Interviewer: The target is OppF, the ATP-binding protein of a bacterial oligopeptide ABC transporter: MADERPLLAVRGLKKHFALGQGKLLKAVEQFTLSVRVGETVGLVGESGCGKSTAGRTIMRLYEATEGEVLFDGEDVHRLRGRKLQAFRRSVQMVFQDPYASLNPRITVGGIVGEGLDIHRLCAGRRERAARVAELLQAVGLPEDAAGRYPHEFSGGQRQRIGIARALAVEPRLLVADEPLSALDVSVQAQVVQLLYRLQRERGLTYLFIAHDLAMVKLISDRVGVMYLGCLVETAPSAELYARPQHPYTQSLLAAAPLPDPAAERLRPRLLPSGEPPSPLDPPSGCPFRTRCPHAQPVCAASMPAPKTVGPDHTVACHLI

The starting design is a 64-residue minibinder: MTEEEKILEVIVEMAKDPKETEKAVRFFEWFRRKLEENGLLNERLERIAEEVEEFLEEVMKANQ

Predicted structure:
Amino acid sequence: MADERPLLAVRGLKKHFALGQGKLLKAVEQFTLSVRVGETVGLVGESGCGKSTAGRTIMRLYEATEGEVLFDGEDVHRLRGRKLQAFRRSVQMVFQDPYASLNPRITVGGIVGEGLDIHRLCAGRRERAARVAELLQAVGLPEDAAGRYPHEFSGGQRQRIGIARALAVEPRLLVADEPLSALDVSVQAQVVQLLYRLQRERGLTYLFIAHDLAMVKLISDRVGVMYLGCLVETAPSAELYARPQHPYTQSLLAAAPLPDPAAERLRPRLLPSGEPPSPLDPPSGCPFRTRCPHAQPVCAASMPAPKTVGPDHTVACHLI
Amino acid sequence: MTEEEKILEVIVEMAKDPKETEKAVRFFEWFRRKLEENGLLNERLERIAEEVEEFLEEVMKANQ
């Protein structure tokens, strides 16, 4: 409860990709976010807004163009040797498509045990087999799953295999990139239950990347909203839904139907105008200004800095 | 017992911990809506969901 150093502190993160012929993709342009130990933070935004790039840059799968990523107080982009290896062990990814991320030519035991081999965490084959069995049991799969191949399992079971693989190295942070989007309702619920249980039992911290607002609201303690490489708003989940401050967030939430039809008819329509800008030629200043109903000249002149507007609530808008 | 009923049972058990009650309520609201949207609420499951909703209301009231 006392203010603890966040597990992850991201400050002014940028990630650009040179695409040839003088083109520059500014995939992440303004991203400041912290994640506390044991917390779930959801990142939401339209496809191509930079959510996945931000996640991969935080994991140092991409090198940051600018800014800092502090993990447990250490800048991950300055780590070398054993400290870098310890960081890569501490942060693991759970992917959207487990079929694409699971090598179909090796057994489930091989898949789950890969990190144990890479990080040399077991003394011999007996210890390795016991740890793989424990991991499979932890995700609700039978121990004999280890000898089988991914195609022998359902999509939901393959997702549990991917989670077991991520858990094998005893990480502190899981970055989950759209982990539920391909699953039917009951399987989504089962995986949500599993993620809740694992967080409670192992003290896991989650960074959850999705475009589905209902799923993000369900699973997250706090939510960050991204638009064209910029984190435009962060807030506690309930506060974001009740009192969105950024015009983009308001428009994003206005697209979701209200449960009460009478309230839906009375709600003002704050839909964004025009087509989304190209990320190869983003607007100057605030990236949402070209579609914002409240745009002012200052919005084109400079990038709005994040402002604190309440407890855990920050907004990157000049007019707030 | 169906998979849907097992999930509702997990929600009930989750709600008994005061630290988890708000998560359990959010989970139930999301799940019930998804069942409705996908045509998965039969008469039996609807009755169970109503019982779960009543239980969650009592627990939230007790936690005030």
């Amino acid at each position: 409860m006392a203010d603890e150093r966040p597990l992850l502190a991201v400050r002014g993160l940028k990630k650009h990709f040179a695409l040839g012929q003088g083109k520059l993709l500014k995939a992440v342009e303004q991203f400041t976010l912290s994640v506390r130990v044991g917390e779930t933070v959801g990142l939401v935004g339209e496809s191509g807004c930079g959510k996945s790039t931000a996640g991969r840059t935080i994991m140092r799968l991409y090198e940051a163009t600018e800014g800092e990523v502090l993990f447990d107080g250490e800048d991950v982009h300055r780590l070398r040797g054993r400290k870098l290896q310890a960081f890569r062990r501490s942060v693991q990814m759970v992917f959207q498509d487990p079929y694409a991320s699971l090598n179909p030519r090796i057994t489930v035991g091989g898949i789950v045990g890969e990190g144990l081999d890479i990080h040399r965490l077991c003394a011999g084959r007996r210890e390795r087999a016991a740890r793989v069995a424990e991991l499979l049991q932890a995700v609700g799969l039978p121990e004999d799953a280890a000898g089988r191949y991914p195609h022998e399992f359902s999509g939901g079971q393959r997702q549990r295999i991917g989670i077991a693989r991520a858990l094998a190295v005893e990480p502190r942070l899981l970055v989950a990139d759209e982990p539920l989007s391909a699953l039917d309702v009951s399987v989504q619920a089962q995986v949500v239950q599993l993620l809740y249980r694992l967080q409670r039992e192992r003290g896991l911290t989650y960074l959850f990347i999705a475009h589905d607002l209902a799923m993000v609201k369900l699973i997250s303690d706090r939510v960050g909203v991204m638009y064209l490489g910029c984190l435009v708003e962060t807030a506690p989940s309930a506060e974001l839904y009740a009192r969105p401050q950024h015009p983009y967030t308001q428009s994003l939430l206005a697209a979701a139907p209200l449960p009460d039809p009478a309230a839906e008819r009375l709600r003002p329509r704050l839909l964004p105008s025009g087509e989304p800008p190209s990320p190869l030629d983003p607007p100057s200043g605030c990236p949402f200004r070209t579609r914002c109903p409240h745009a002012q000249p200052v919005c084109a002149a400079s990038m709005p800095a994040p402002k604190t507007v309440g407890p855990d609530h920050t907004v990157a808008c000049h007019l707030i | 017992m169906t998979e849907e009923e097992k999930i509702l049972e997990v929600i009930v058990e989750m709600a008994k911990d005061p630290k988890e009650t708000e998560k359990a309520v959010r989970f139930f609201e999301w799940f019930r809506r998804k069942l409705e949207e996908n045509g998965l609420l039969n008469e039996r499951l609807e009755r169970i969901a109503e019982e779960v909703e009543e239980f969650l209301e009592e627990v939230m009231k007790a936690n005030q």

Where do they meet?

Designer: Two binder helices lie against a largely helical target surface that includes Val185, Ala189, Gln193, Tyr196 and Leu218. The second helix supplies Phe27, Trp30 and Phe31. Throughout, positions up to 64 are the binder's and higher ones are the target's. All structures and effects on binding here are computed predictions, not laboratory measurements.

Interviewer: The first round changes phenylalanine 31, which rests on the target's Val185 and Ala189, to isoleucine. Does that weaken binding?

Designer: Yes, the predicted loss is large, and the binder can no longer be placed reliably. A shorter, branched side chain probably cannot fill the ring's space. The starting design stays.

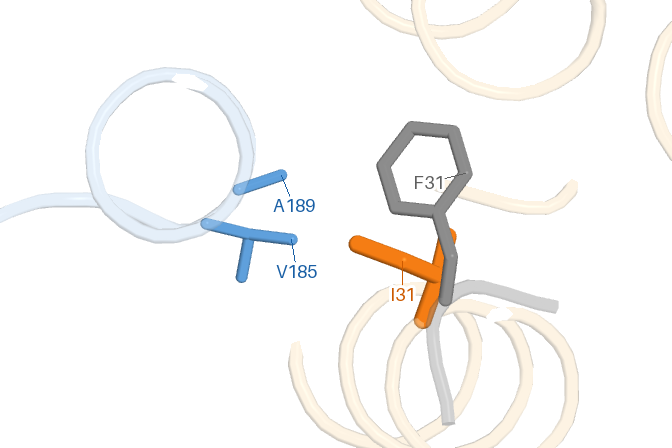
Phenylalanine 31 to isoleucine, with the old side chain gray, the new one orange, and target Val185 and Ala189 blue. In every panel, a dashed line is a polar contact in that particular model; only those that persist from model to model count as bonds in the text.

Interviewer: Ile7 touches Ser186 and Ala189, while Lys23 only grazes Tyr196, Gln199 and Asp221. Briefly: isoleucine 7 to valine plus lysine 23 to tryptophan, and binding?

Designer: Predicted to improve greatly, making this the running best. Val7 keeps Ala189, and Trp23 settles against Val192, Tyr196 and Leu218. Covering that hydrophobic patch plausibly helps, though the two mutations are not separated.

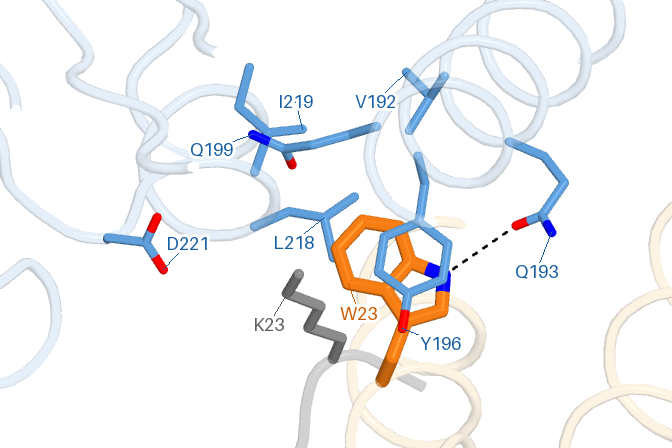
Lysine 23 to tryptophan, with target Val192, Tyr196 and Leu218.

Interviewer: Phe27 contacts Ala189, Val192, Gln193 and Leu218, and Leu40, in a binder loop, contacts Val185. Is phenylalanine 27 to histidine with leucine 40 to valine beneficial, detrimental or neutral?

Designer: Strongly detrimental in the prediction, so neither is kept. His27 hydrogen-bonds to Gln193 but leaves Val192, and Val40 has no stable contact. A polar ring may suit this greasy patch poorly, and the shorter loop residue may also cost something.

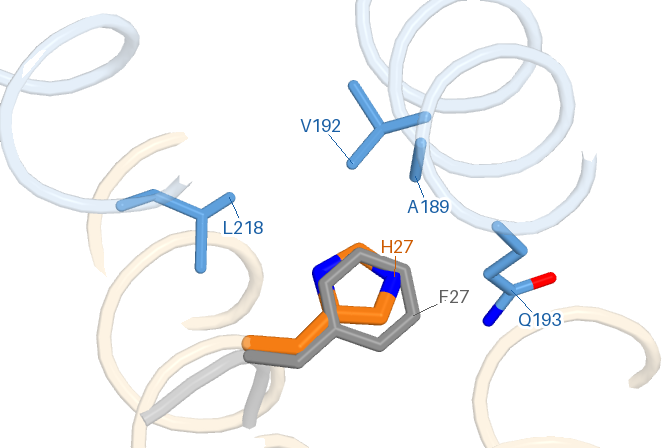
Phenylalanine 27 to histidine, with target Ala189, Val192, Gln193 and Leu218.

Interviewer: Arg33, on the second helix, just brushes Pro257. Which direction does binding move with arginine 33 to phenylalanine?

Designer: Upward, as modelled, giving a new running best. Phe33 lies against Ala214 and the target loop of Pro257, Leu258 and Pro259. These nonpolar residues likely suit an aromatic ring better than a charge.

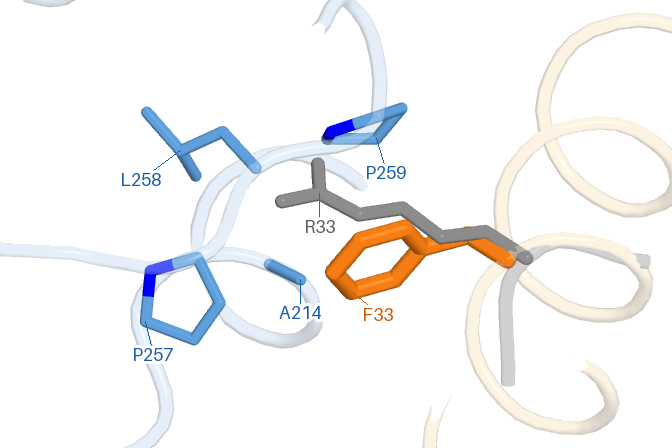
Arginine 33 to phenylalanine, with target Ala214, Pro257, Leu258 and Pro259.

Interviewer: Arg26 touches Leu218 and hydrogen-bonds to its backbone, while Phe27 spans Ala189, Val192, Gln193 and Leu218. What consequence does arginine 26 to valine plus phenylalanine 27 to valine have?

Designer: Predicted binding becomes much weaker, and the pair is dropped. Val26 touches Leu218 without the hydrogen bond, and Val27 reaches only Gln193. From this round alone, either loss could be responsible.

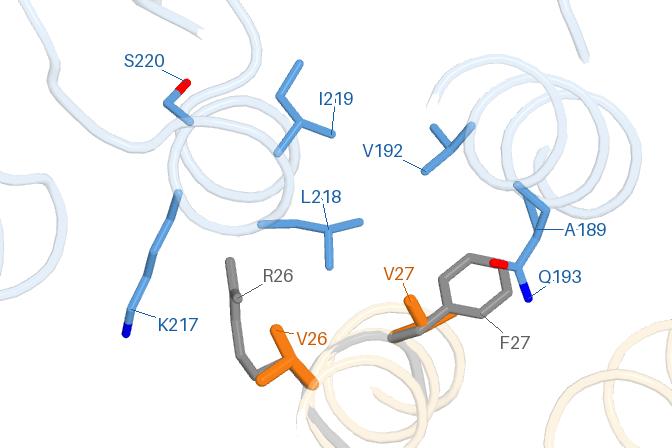
Arginine 26 and phenylalanine 27 each to valine, with target Gln193 and Leu218.

Interviewer: Phe27 covers that same patch, and Phe33 lies on the proline-containing loop. Is phenylalanine 27 to isoleucine with phenylalanine 33 to serine deleterious?

Designer: Yes, severely so by prediction, and the running best stands. Ile27 keeps every partner except Ala189, whereas Ser33 makes no lasting contact. Uncovering the target loop seems the likelier cause, though both may contribute.

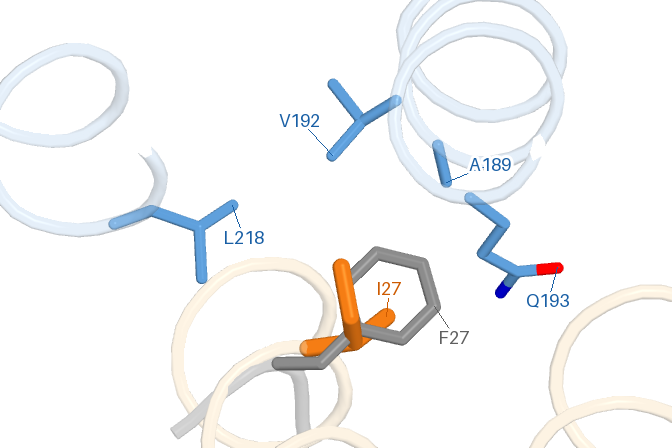
Phenylalanine 27 to isoleucine, with target Ala189, Val192, Gln193 and Leu218.

Interviewer: Trp23 now contacts Val192, Tyr196, Leu218 and Ile219 and hydrogen-bonds to Gln193. Phe33 still covers the loop. Does tryptophan 23 to arginine with phenylalanine 33 to lysine weaken binding?

Designer: Yes, computed binding falls sharply, so both are discarded. Arg23 retains only Tyr196, and Lys33 only Pro259. Flexible, charged chains appear to be poor substitutes for broad rings here.

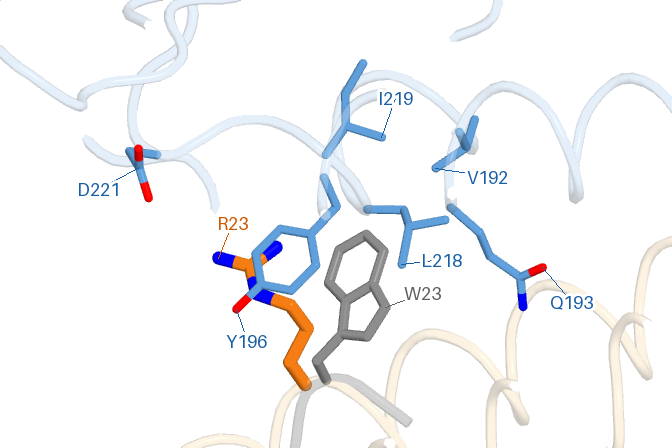
Tryptophan 23 to arginine, with target Val192, Tyr196, Leu218 and Ile219.

Interviewer: Val7 touches Ala189, and Trp23 has those same partners. Briefly: valine 7 to isoleucine plus tryptophan 23 to arginine?

Designer: Expected to impair binding, so it is not kept. Ile7 regains Ser186, while Arg23 touches Tyr196 and hydrogen-bonds to Gln199. That bond probably cannot repay the lost hydrophobic contact, although Ile7 may share the blame.

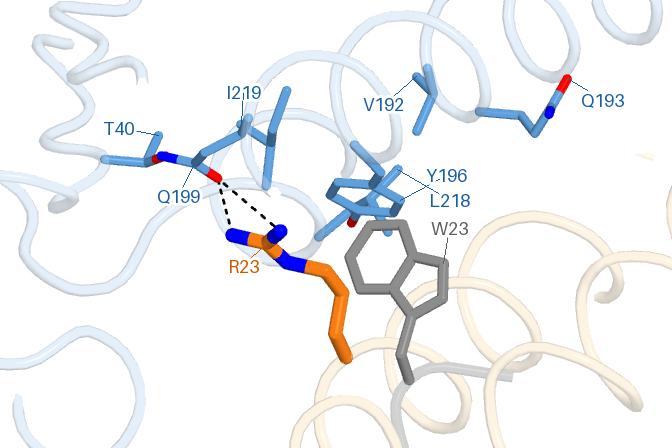
Tryptophan 23 to arginine, with target Tyr196, Gln199 and Leu218.

Interviewer: Glu37, on the second helix, scarcely reaches Pro257. Choose a label for glutamate 37 to glutamine: beneficial, detrimental or neutral.

Designer: Neutral in the prediction, and Glu37 stays. Glutamine is just as peripheral, which suggests this charge matters little.

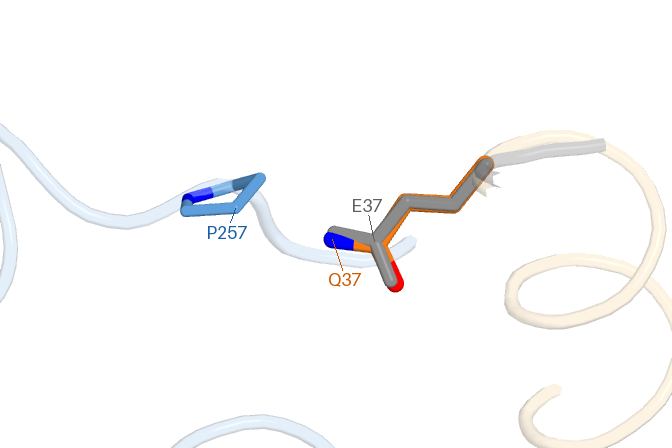
Glutamate 37 to glutamine, with target Pro257.

Interviewer: Glu20 hydrogen-bonds to Tyr196 and forms a salt bridge with Arg200. Lys34 touches Val185 and pairs with Asp212. Which way does binding move with glutamate 20 to tyrosine and lysine 34 to isoleucine?

Designer: Downward, as computed, so neither carries forward. Tyr20 still touches Tyr196 and Arg200, and Ile34 touches Val185, but the hydrogen bond and both salt bridges vanish. Losing either charge pair might explain it.

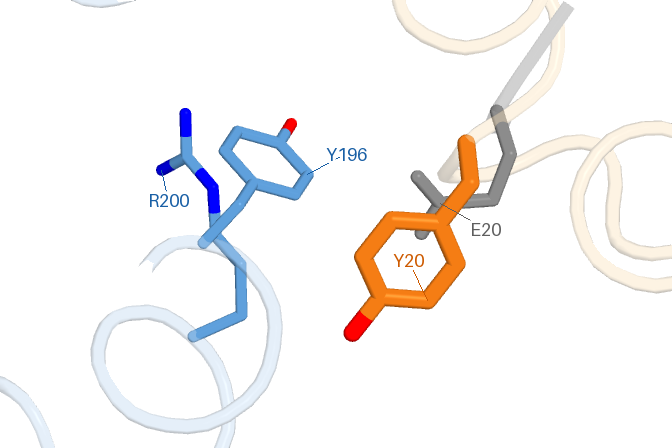
Glutamate 20 to tyrosine, with target Tyr196 and Arg200.

Interviewer: Given those bonds to Tyr196 and Arg200, what consequence does glutamate 20 to valine have alone?

Designer: Essentially none is predicted, and the running best holds. Val20 touches both residues without either bond. Glutamate's bonds look dispensable, which points toward Lys34 in the previous round, unless tyrosine's bulk is the trouble.

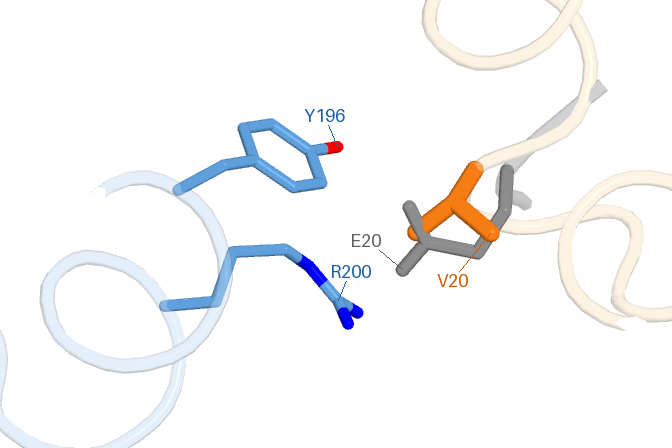
Glutamate 20 to valine, with target Tyr196 and Arg200.

Interviewer: Phe27 still meets Ala189, Val192, Gln193 and Leu218. Is phenylalanine 27 to valine deleterious by itself?

Designer: No, it is modelled as roughly neutral, and is not adopted. Val27 touches only Gln193, so the contacts don't explain the tolerance. The result does implicate losing Arg26 in the earlier double-valine round, at least in that combination.

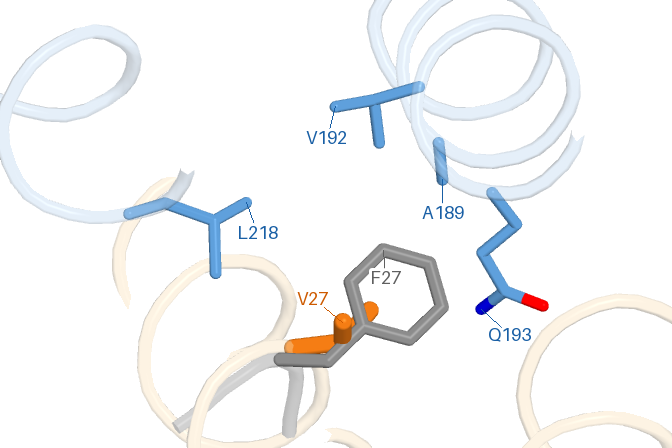
Phenylalanine 27 to valine, with target Ala189, Val192, Gln193 and Leu218.

Interviewer: Trp23 covers the patch around Tyr196, and Arg26 holds the Leu218 backbone. Does tryptophan 23 to leucine with arginine 26 to glutamine weaken binding?

Designer: Yes, it is predicted to, and both are dropped. Leu23 reaches only Tyr196, and Gln26 hardly meets Leu218. Reach may matter at both positions, though their shares are unresolved.

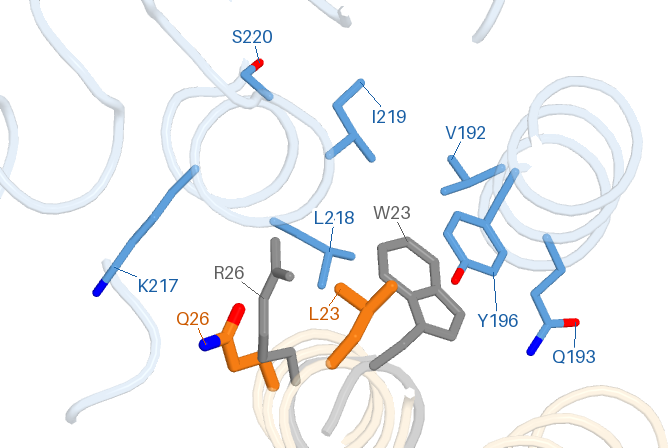
Tryptophan 23 to leucine and arginine 26 to glutamine, with target Tyr196 and Leu218.

Interviewer: Met14, on the first helix, rests on Gln193, beside Phe27's contacts with Ala189, Val192 and Leu218. Which label fits methionine 14 to threonine plus phenylalanine 27 to leucine?

Designer: Beneficial, by prediction, and this becomes the running best. Thr14 hydrogen-bonds to Gln193, Leu27 keeps Gln193 and Leu218, and the binder's Val10 regains Gln193. Smaller side chains may fit better around that glutamine, but neither mutation can take sole credit.

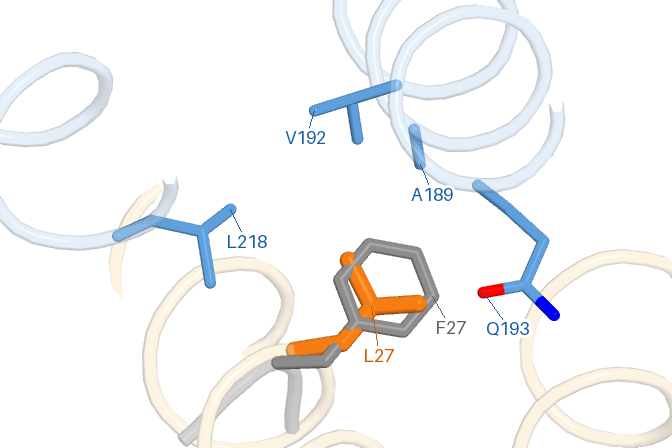
Phenylalanine 27 to leucine, with target Ala189, Val192, Gln193 and Leu218.

Interviewer: Phe31 sits on Val185, Ser186 and Ala189, while Glu37 skims Pro257. Where does binding go with phenylalanine 31 to aspartate and glutamate 37 to aspartate?

Designer: Steeply downward in the prediction, with no dependable bound arrangement, so the pair is rejected. Given the earlier single mutations at these positions, replacing the ring at 31 with a charge is the likelier cause.

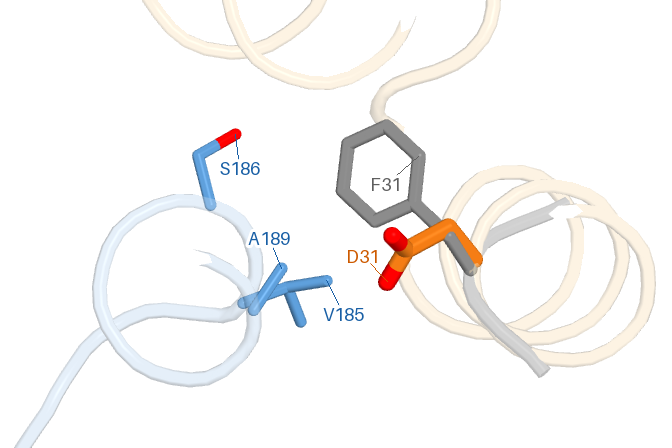
Phenylalanine 31 to aspartate, laid onto the earlier design's pose, with target Val185, Ser186 and Ala189.

Interviewer: Glu20 now touches and hydrogen-bonds to Tyr196. What consequence does glutamate 20 to isoleucine have?

Designer: Expected binding is about unchanged, and Glu20 stays. Ile20 leans on Tyr196 and Arg200. As with valine, nonpolar contact may offset the lost bond.

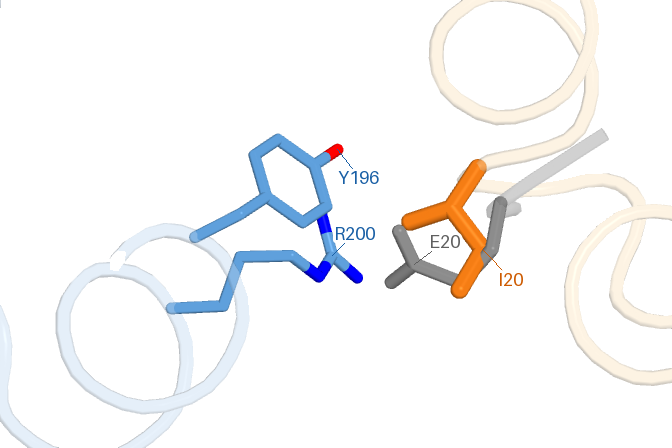
Glutamate 20 to isoleucine, with target Tyr196 and Arg200.

Interviewer: Trp23 hydrogen-bonds to Gln193 and contacts Tyr196 and Leu218, while Leu27 touches Gln193 and Leu218. Is tryptophan 23 to aspartate with leucine 27 to phenylalanine deleterious?

Designer: Yes, the predicted drop is large, and neither is kept. Phe27 recovers Ala189 and Val192, but Asp23 has no consistent contact, and the hydrogen bonds from Thr14 and Arg26 disappear. Since earlier running bests carry Phe27, losing tryptophan probably dominates.

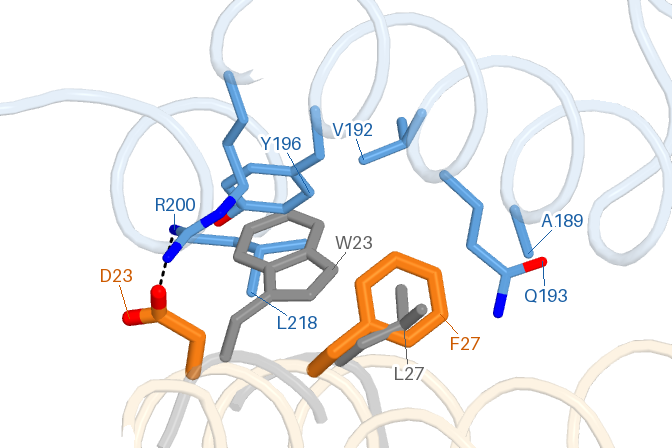
Tryptophan 23 to aspartate and leucine 27 to phenylalanine, with target Val192, Gln193, Tyr196 and Leu218.

Interviewer: Which design comes out best overall?

Designer: The one combining isoleucine 7 to valine, methionine 14 to threonine, lysine 23 to tryptophan, phenylalanine 27 to leucine and arginine 33 to phenylalanine. It has a confidently modelled interface and is predicted to bind far better than the start: MTEEEKVLEVIVETAKDPKETEWAVRLFEWFRFKLEENGLLNERLERIAEEVEEFLEEVMKANQ

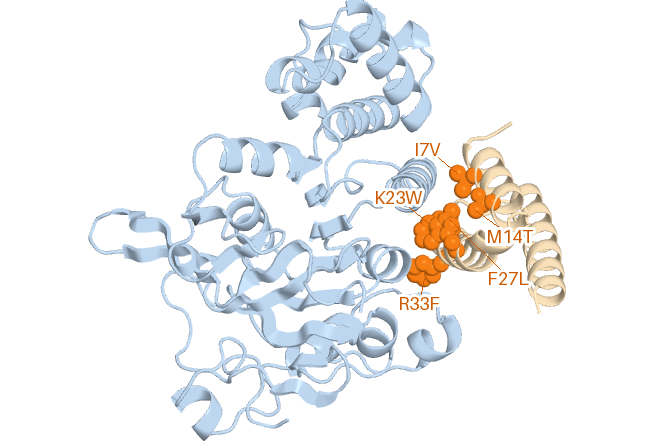
The whole final complex, with the target pale blue, the binder pale orange, and side chains that differ from the start as orange spheres.

Interviewer: What does this target want from a binder?

Designer: The predictions favor an aromatic face on the binder's second helix: Trp23 against Tyr196 and Leu218, Phe31 against Val185 and Ala189, and Phe33 against the loop from Pro257 to Pro259. Trp30 lies among them, on Ala214, Met215 and their neighbors, though no round tests it.

They also appear to favor well-placed polar partners: Arg26 for the Leu218 backbone and, less certainly, Lys34 for Asp212 and Thr14 for Gln193. Position 27 accepts smaller hydrophobic residues, position 20 tolerates valine or isoleucine, and position 37 tolerates glutamine. What they disfavor is giving up the rings at 23, 31 and 33 for smaller or charged side chains.